Engineer: A phenylalanine in a loop marks the site on our target, a thioester dehydrase from Alteromonadales. The binder is a nanobody, and numbering runs sequentially along each chain.

The target sequence: MTDLVKTEPEIMAVTAIEHGVRLILKVPEDLDYFQGHFPGAPILAGVVQLDWAMRLASEYLLKAPFHHIQLQVLKFQVVITPGMTLTLDFQHGQGNKFSFIYRSNKGVHASGRVVYER

The starting nanobody: EVQLVESGGGLVQPGRSLTLSCAASGFSIIFFILGWYRQAPGKQRELVAAIDLSQTNYADSVKGRFTISRDNAKNSIYLQMNSLRPEDTALYYCAADRPLRPRLVYWGQGTQVTVSS

Predicted starting complex, target first:
Amino acid sequence: MTDLVKTEPEIMAVTAIEHGVRLILKVPEDLDYFQGHFPGAPILAGVVQLDWAMRLASEYLLKAPFHHIQLQVLKFQVVITPGMTLTLDFQHGQGNKFSFIYRSNKGVHASGRVVYER
Amino acid sequence: EVQLVESGGGLVQPGRSLTLSCAASGFSIIFFILGWYRQAPGKQRELVAAIDLSQTNYADSVKGRFTISRDNAKNSIYLQMNSLRPEDTALYYCAADRPLRPRLVYWGQGTQVTVSS
């Protein structure tokens, strides 16, 4: 698996929430991330969930590039599978911090807090 | 220099156990999907077990017998192999896959496991 072409969620909605932003994401069934991870049981890897959160926070929450310094309270719970519709909430914290939470009708999938610098 | 170095292979009798280790250097394993693969003569390389931040996955042929684990502080991953069978005989490879852009894939050189009477 060396050719990663289809790597993005579908962004269905972007709305303001208290101290942040909510994205509604569709996980495309044909993401290249599912090839080989895992045979017969495709799931979205935790590293991909982090990558999406960082890139989407840069674009929709901070509206600027940033460099993460630390990941705090990182949790992975319910697995994310092809075709899911997710809510990804970003909220500003004190200083250069933000939190992210992935949710669906199946519960919380992942969450964490990012300490960053510009 | 990036390296993955496997160790712990050897010749064992059926029913015995082995632990394979894989030490990573030159990069941090935390942002990689980590895996053990094996290749027997005349067969294609196959996934044995994988671990990332969120979960583990196992080939059906090893479920209940093999356990993958990781130690982020030692920058290492392990494969505990119990109840070994002759069909587990193979060259075992450690691999690290960062499935992001740019994609990074690193392989070890392999350690031989031979299960024979």

Analyst: The structures are computed, so every effect on binding is a prediction rather than a measurement. That phenylalanine is target F38, and binder A50 and N57 in CDR2 start against it. In CDR3, binder P99 and L100 meet the target's helical residues V47, V48 and D51.

Engineer: With S54Q+N57Y, both in CDR2, is the binder predicted to become less sticky?

Analyst: No, it is predicted to be stickier, and this becomes the working design. Binder Y57 keeps the asparagine's contact with target F38 and adds P39, both good partners for an aromatic ring. Binder S54 rested on target F76, while Q54 finds no steady partner. The ring may explain the gain, but this pair alone cannot assign the credit.

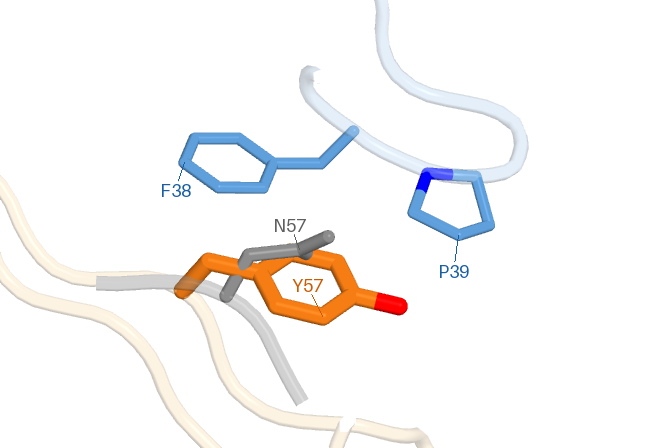
Binder N57Y beside target F38 and P39, with the old side chain gray, the new one orange and target residues blue. Here and below, any dashes link polar atoms that lie close in one sampled model; some don't hold up in repeat predictions, and the text doesn't count them.

Engineer: Does adding R98Y in CDR3 give a tighter or a looser binder in the model?

Analyst: Tighter, as modelled, so it carries forward. Binder R98 had no stable contact, and Y98 only grazes target V47. Elsewhere, binder D52 trades target A45 and G46 for a hydrogen bond to H37, while binder Q54 now bonds to target Q49 and rests on F76. The benefit may be partly indirect, through how CDR2 settles.

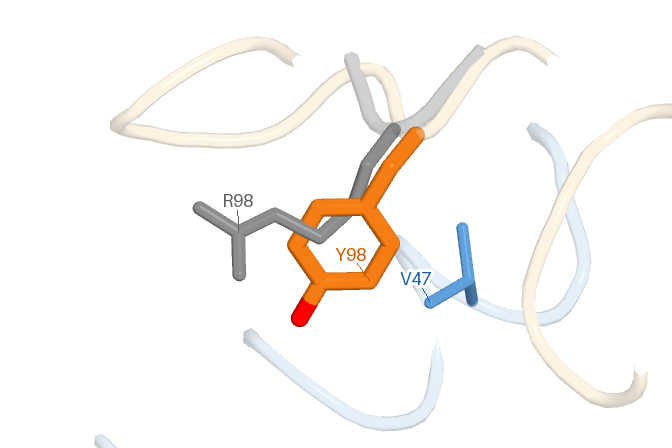
Binder R98Y with target V47.

Engineer: True or false: relative to the working design, Y57N is expected to favor binding.

Analyst: False; it is expected to disfavor binding greatly. Binder Y57 lay against target F38 and P39, whereas asparagine only brushes F38, A41 and I43. The hydrogen bonds to target H37 and Q49 go too. This reversal isolates position 57 and suggests that a small amide cannot replace the ring's broad surface.

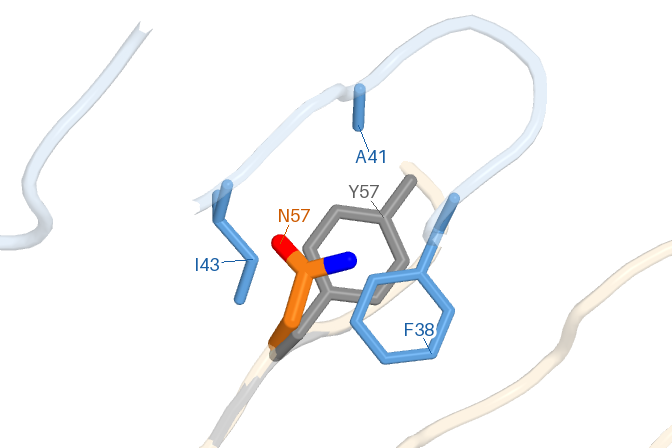
Binder Y57N with target F38, A41 and I43, the old binder laid onto the new pose.

Engineer: For L100S in CDR3, which way does predicted binding move?

Analyst: Steeply downward, in the prediction. Binder L100 fitted against target Y33, V48 and D51; serine gives those up and just reaches target L4. Binder P99 takes over Y33 and V48, and binder R101 gains a salt bridge to target E8, but these apparently cannot make up for the lost nonpolar side chain.

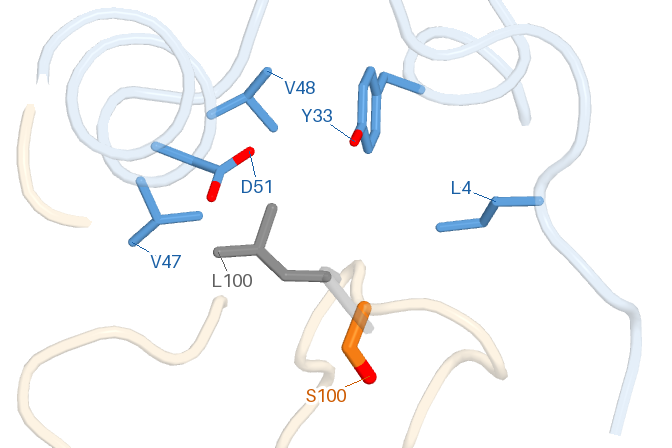
Binder L100S with target L4, Y33, V47, V48 and D51.

Engineer: Would Y57V strengthen the modelled grip?

Analyst: No, the modelled grip weakens. Valine keeps target F38 but exchanges P39 for I43, and the bonds to target H37 and Q49 disappear again. Being hydrophobic seems insufficient on this loop.

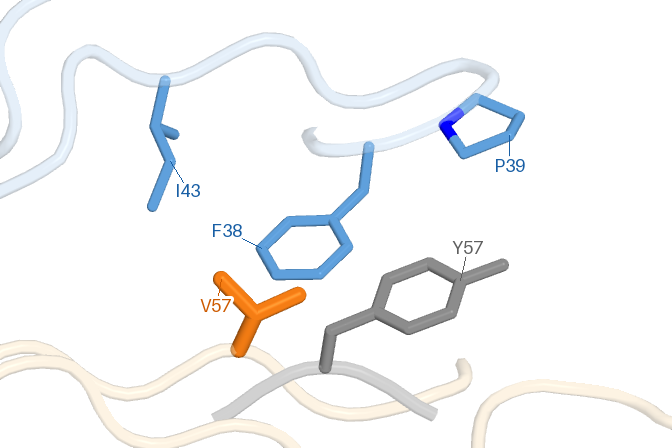
Binder Y57V with target F38, P39 and I43.

Engineer: Is Q54K predicted to make the binder less sticky?

Analyst: Yes, less sticky is the prediction. In the working design, binder Q54 hydrogen-bonds to target Q49 and the backbone of Q77 and V78, and lies against F76 and V79. Lysine merely skims F76. Glutamine's amide both donates and accepts hydrogen bonds, while lysine's charged tip only donates, which may suit these partners poorly.

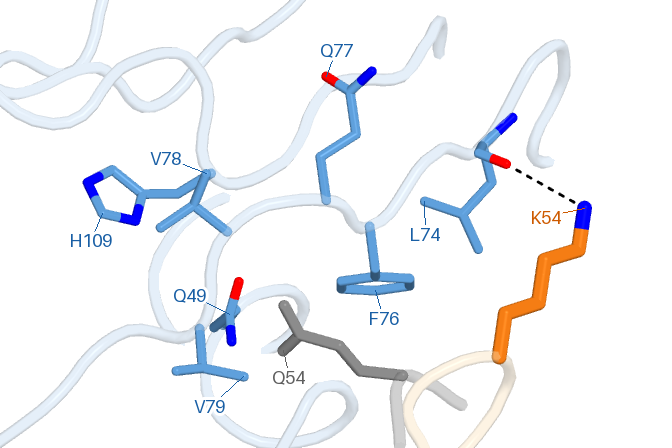
Binder Q54K with target Q49, F76, Q77, V78 and V79.

Engineer: Is the L100Y design computed to be tighter or looser?

Analyst: It is computed to be far looser. Tyrosine keeps target D51 and meets V47, bonding to its backbone, but loses leucine's contacts with Y33 and V48. Binder F31 in CDR1 also leaves target L50 and L71. The ring may be too bulky here, shifting the binder.

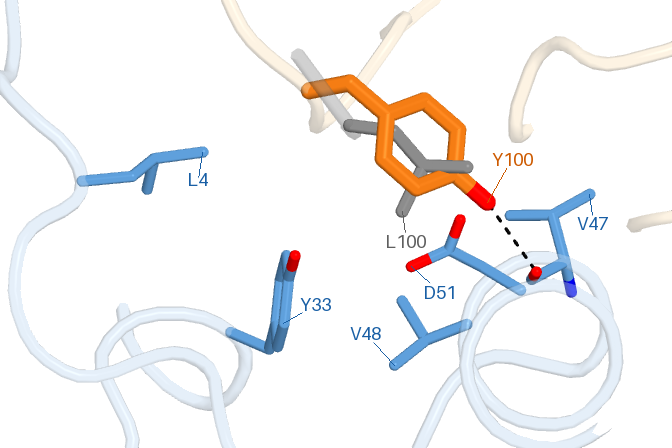
Binder L100Y with target Y33, V47, V48 and D51.

Engineer: True or false: Y57F would favor binding in the model.

Analyst: False; predicted binding is about the same, and the working design keeps Y57. Phenylalanine covers target F38 and P39 just as tyrosine does, which suggests that the ring does the work and the hydroxyl adds little.

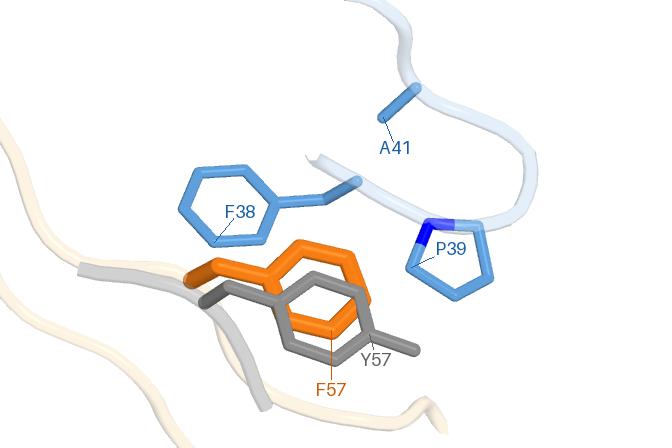
Binder Y57F with target F38, P39 and A41.

Engineer: What is the direction of any predicted change with Y57N+R103G?

Analyst: Downward: predicted binding deteriorates sharply. Binder N57 holds target F38 but loses P39. In CDR3, binder R103 lightly touched target M1 and L4, and glycine retains only a faint contact with M1. Since Y57N alone already causes a large predicted loss, the effect of R103G is unclear.

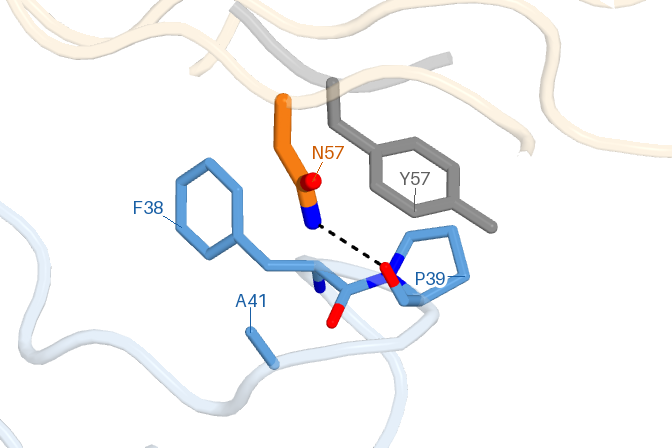
Binder Y57N with target F38, P39 and A41.

Engineer: Is Q54D expected to strengthen the grip?

Analyst: No, it is expected to weaken it. Aspartate hardly reaches target F76 and makes none of glutamine's bonds to Q49, Q77 or V78. It is shorter, and its charged side chain cannot donate a hydrogen bond; either could matter.

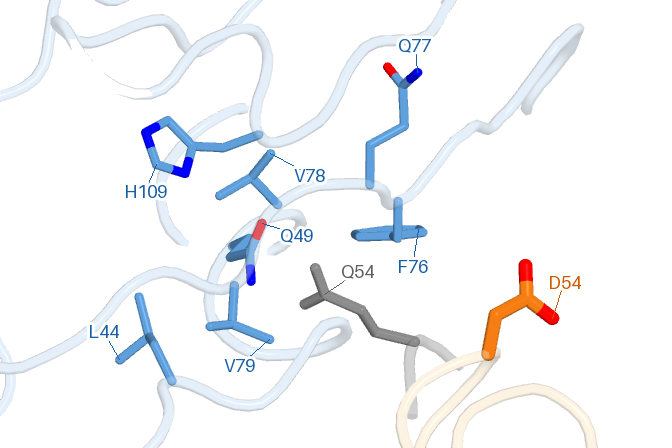
Binder Q54D with target Q49, F76, Q77, V78 and V79.

Engineer: Against the working design, is Y98F predicted to be tighter or looser?

Analyst: Neither; predicted affinity is roughly equal, so binder Y98 stays. Both rings sit lightly on target V47, and the hydroxyl appears dispensable.

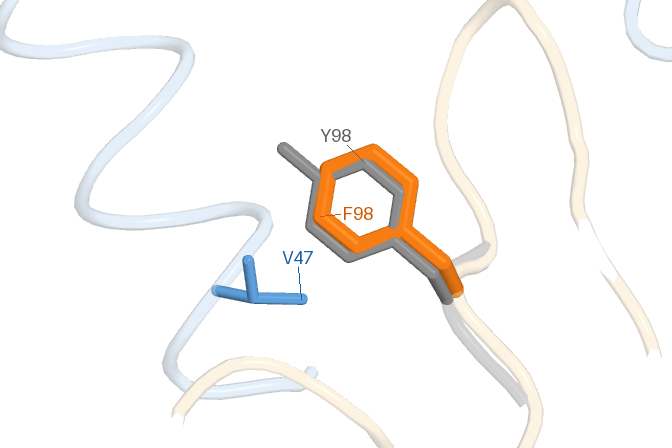
Binder Y98F with target V47.

Engineer: True or false: Y98Q is predicted to favor binding.

Analyst: False; it is predicted to disfavor binding strongly. Glutamine loses the light touch on target V47, and binder Q54 loses its bonds to the backbone of target Q77 and V78. The direct contact hardly explains so large an effect. Perhaps a ring at 98 supports the shape of the binder's loops.

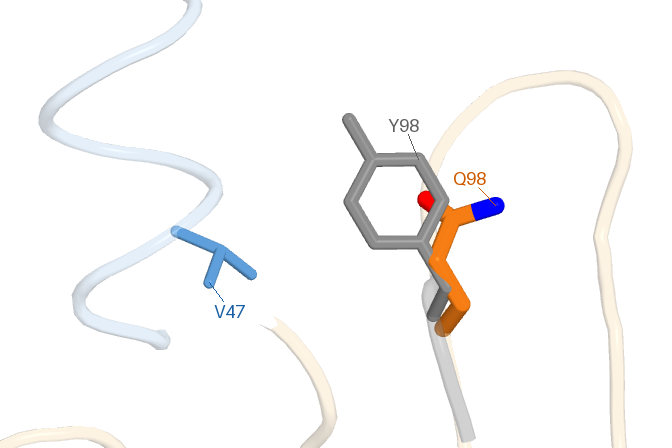
Binder Y98Q with target V47.

Engineer: Which way does Q54N move computed binding?

Analyst: Downward: computed binding worsens. Asparagine still rests on target F76, but loses V79 and the bonds to Q49, Q77 and V78. It offers the same amide on a chain one carbon shorter, so reach seems to matter as well as chemistry.

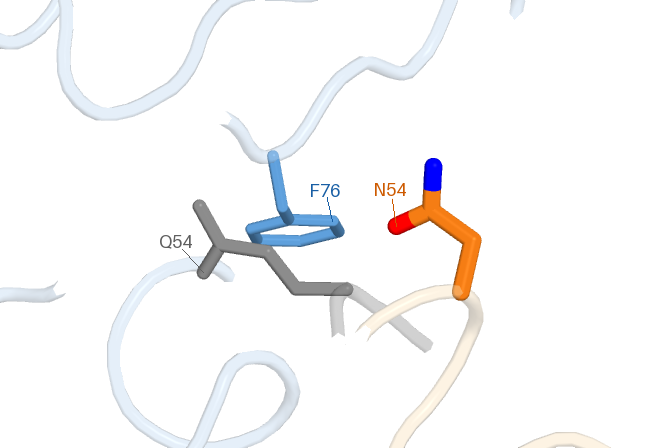
Binder Q54N with target F76, the old binder laid onto the new pose.

Engineer: Would Y57L give a stronger predicted grip?

Analyst: No, the predicted grip is much weaker. Leucine meets target F38 but misses P39, and the bonds to target H37 and Q49 are lost. Of the residues tried at binder position 57, only the aromatics engage both F38 and P39. The contacts do not clearly explain why leucine fares worse than valine.

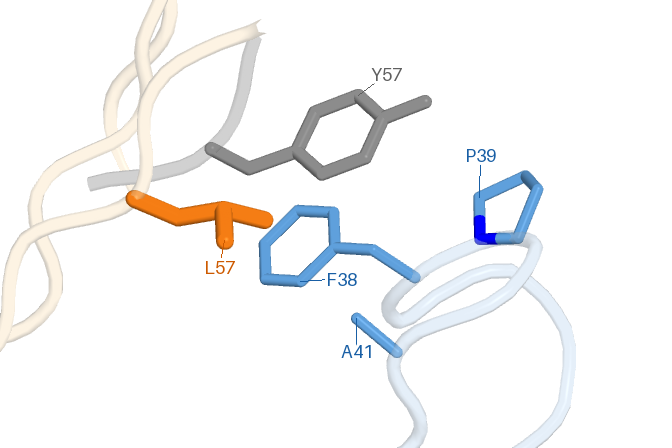
Binder Y57L with target F38, P39 and A41.

Engineer: And would R101L, in CDR3, firm up the modelled hold?

Analyst: No, the modelled hold weakens. Binder R101 lay against target L4 and hydrogen-bonded to its backbone and to T7. Leucine preserves the packing, but its side chain cannot form those bonds, which probably help secure the target's N-terminal stretch.

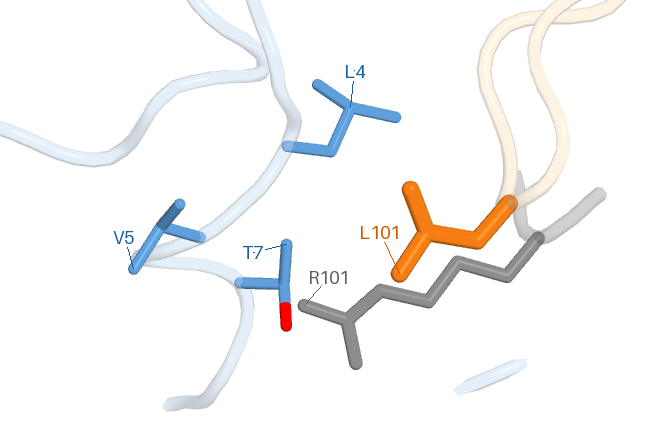
Binder R101L with target L4, V5 and T7.

Engineer: With L100P, is the binder predicted to become less sticky?

Analyst: No, it is predicted to be far stickier, and this becomes the working design. Proline keeps leucine's contacts with target V48 and D51 and adds V47, while target Y33 passes to binder P99. Binder R101 gains contact with target D3, and its backbone bonds to target R55. A few contacts lapse, including the bond from binder Q54 to target V78. Proline is compact and nonpolar and restricts the backbone, so it may hold CDR3 in a fitting shape while avoiding serine's poor packing and tyrosine's bulk.

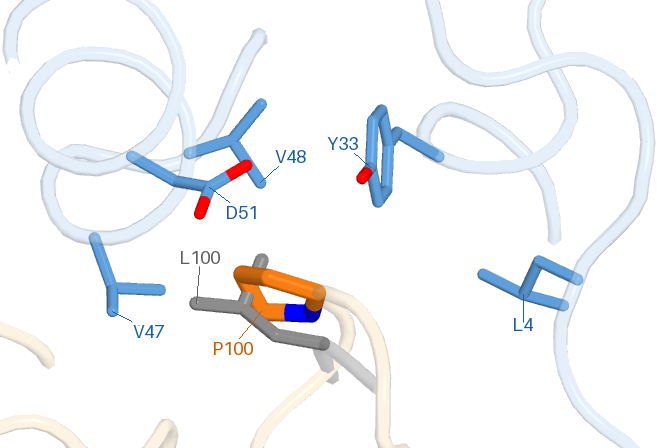
Binder L100P with target Y33, V47, V48 and D51.

Engineer: Which design comes out best overall?

Analyst: The one carrying S54Q+N57Y+R98Y+L100P. It is predicted to bind far better than the starting nanobody, and its interface is modelled with confidence.

Its sequence: EVQLVESGGGLVQPGRSLTLSCAASGFSIIFFILGWYRQAPGKQRELVAAIDLQQTYYADSVKGRFTISRDNAKNSIYLQMNSLRPEDTALYYCAADYPPRPRLVYWGQGTQVTVSS

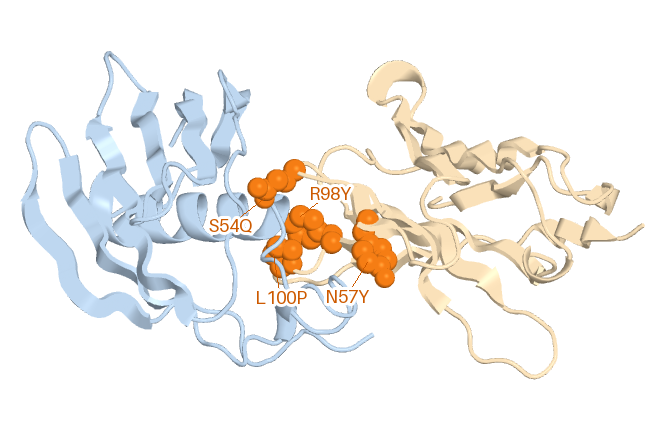
The whole final complex, with the target pale blue, the binder pale orange and the side chains that differ from the start as orange spheres.

Engineer: So what does this target want from a binder?

Analyst: In CDR2, the predictions favor an aromatic ring at binder position 57, tyrosine or phenylalanine, spanning target F38 and P39. They also favor glutamine at binder position 54, long enough to hydrogen-bond to target Q49 and the backbone of Q77. In CDR3, they favor an aromatic at 98 despite its modest contact, proline at 100 against target V47, V48 and D51, and arginine at 101 bonding to the target's N-terminal stretch. Binder F31, I33, D52 and L53 also line the interface, though no mutation tests them.

The predictions disfavor asparagine, valine or leucine at binder position 57, lysine, aspartate or asparagine at 54, glutamine at 98, serine or tyrosine at 100, and leucine at 101.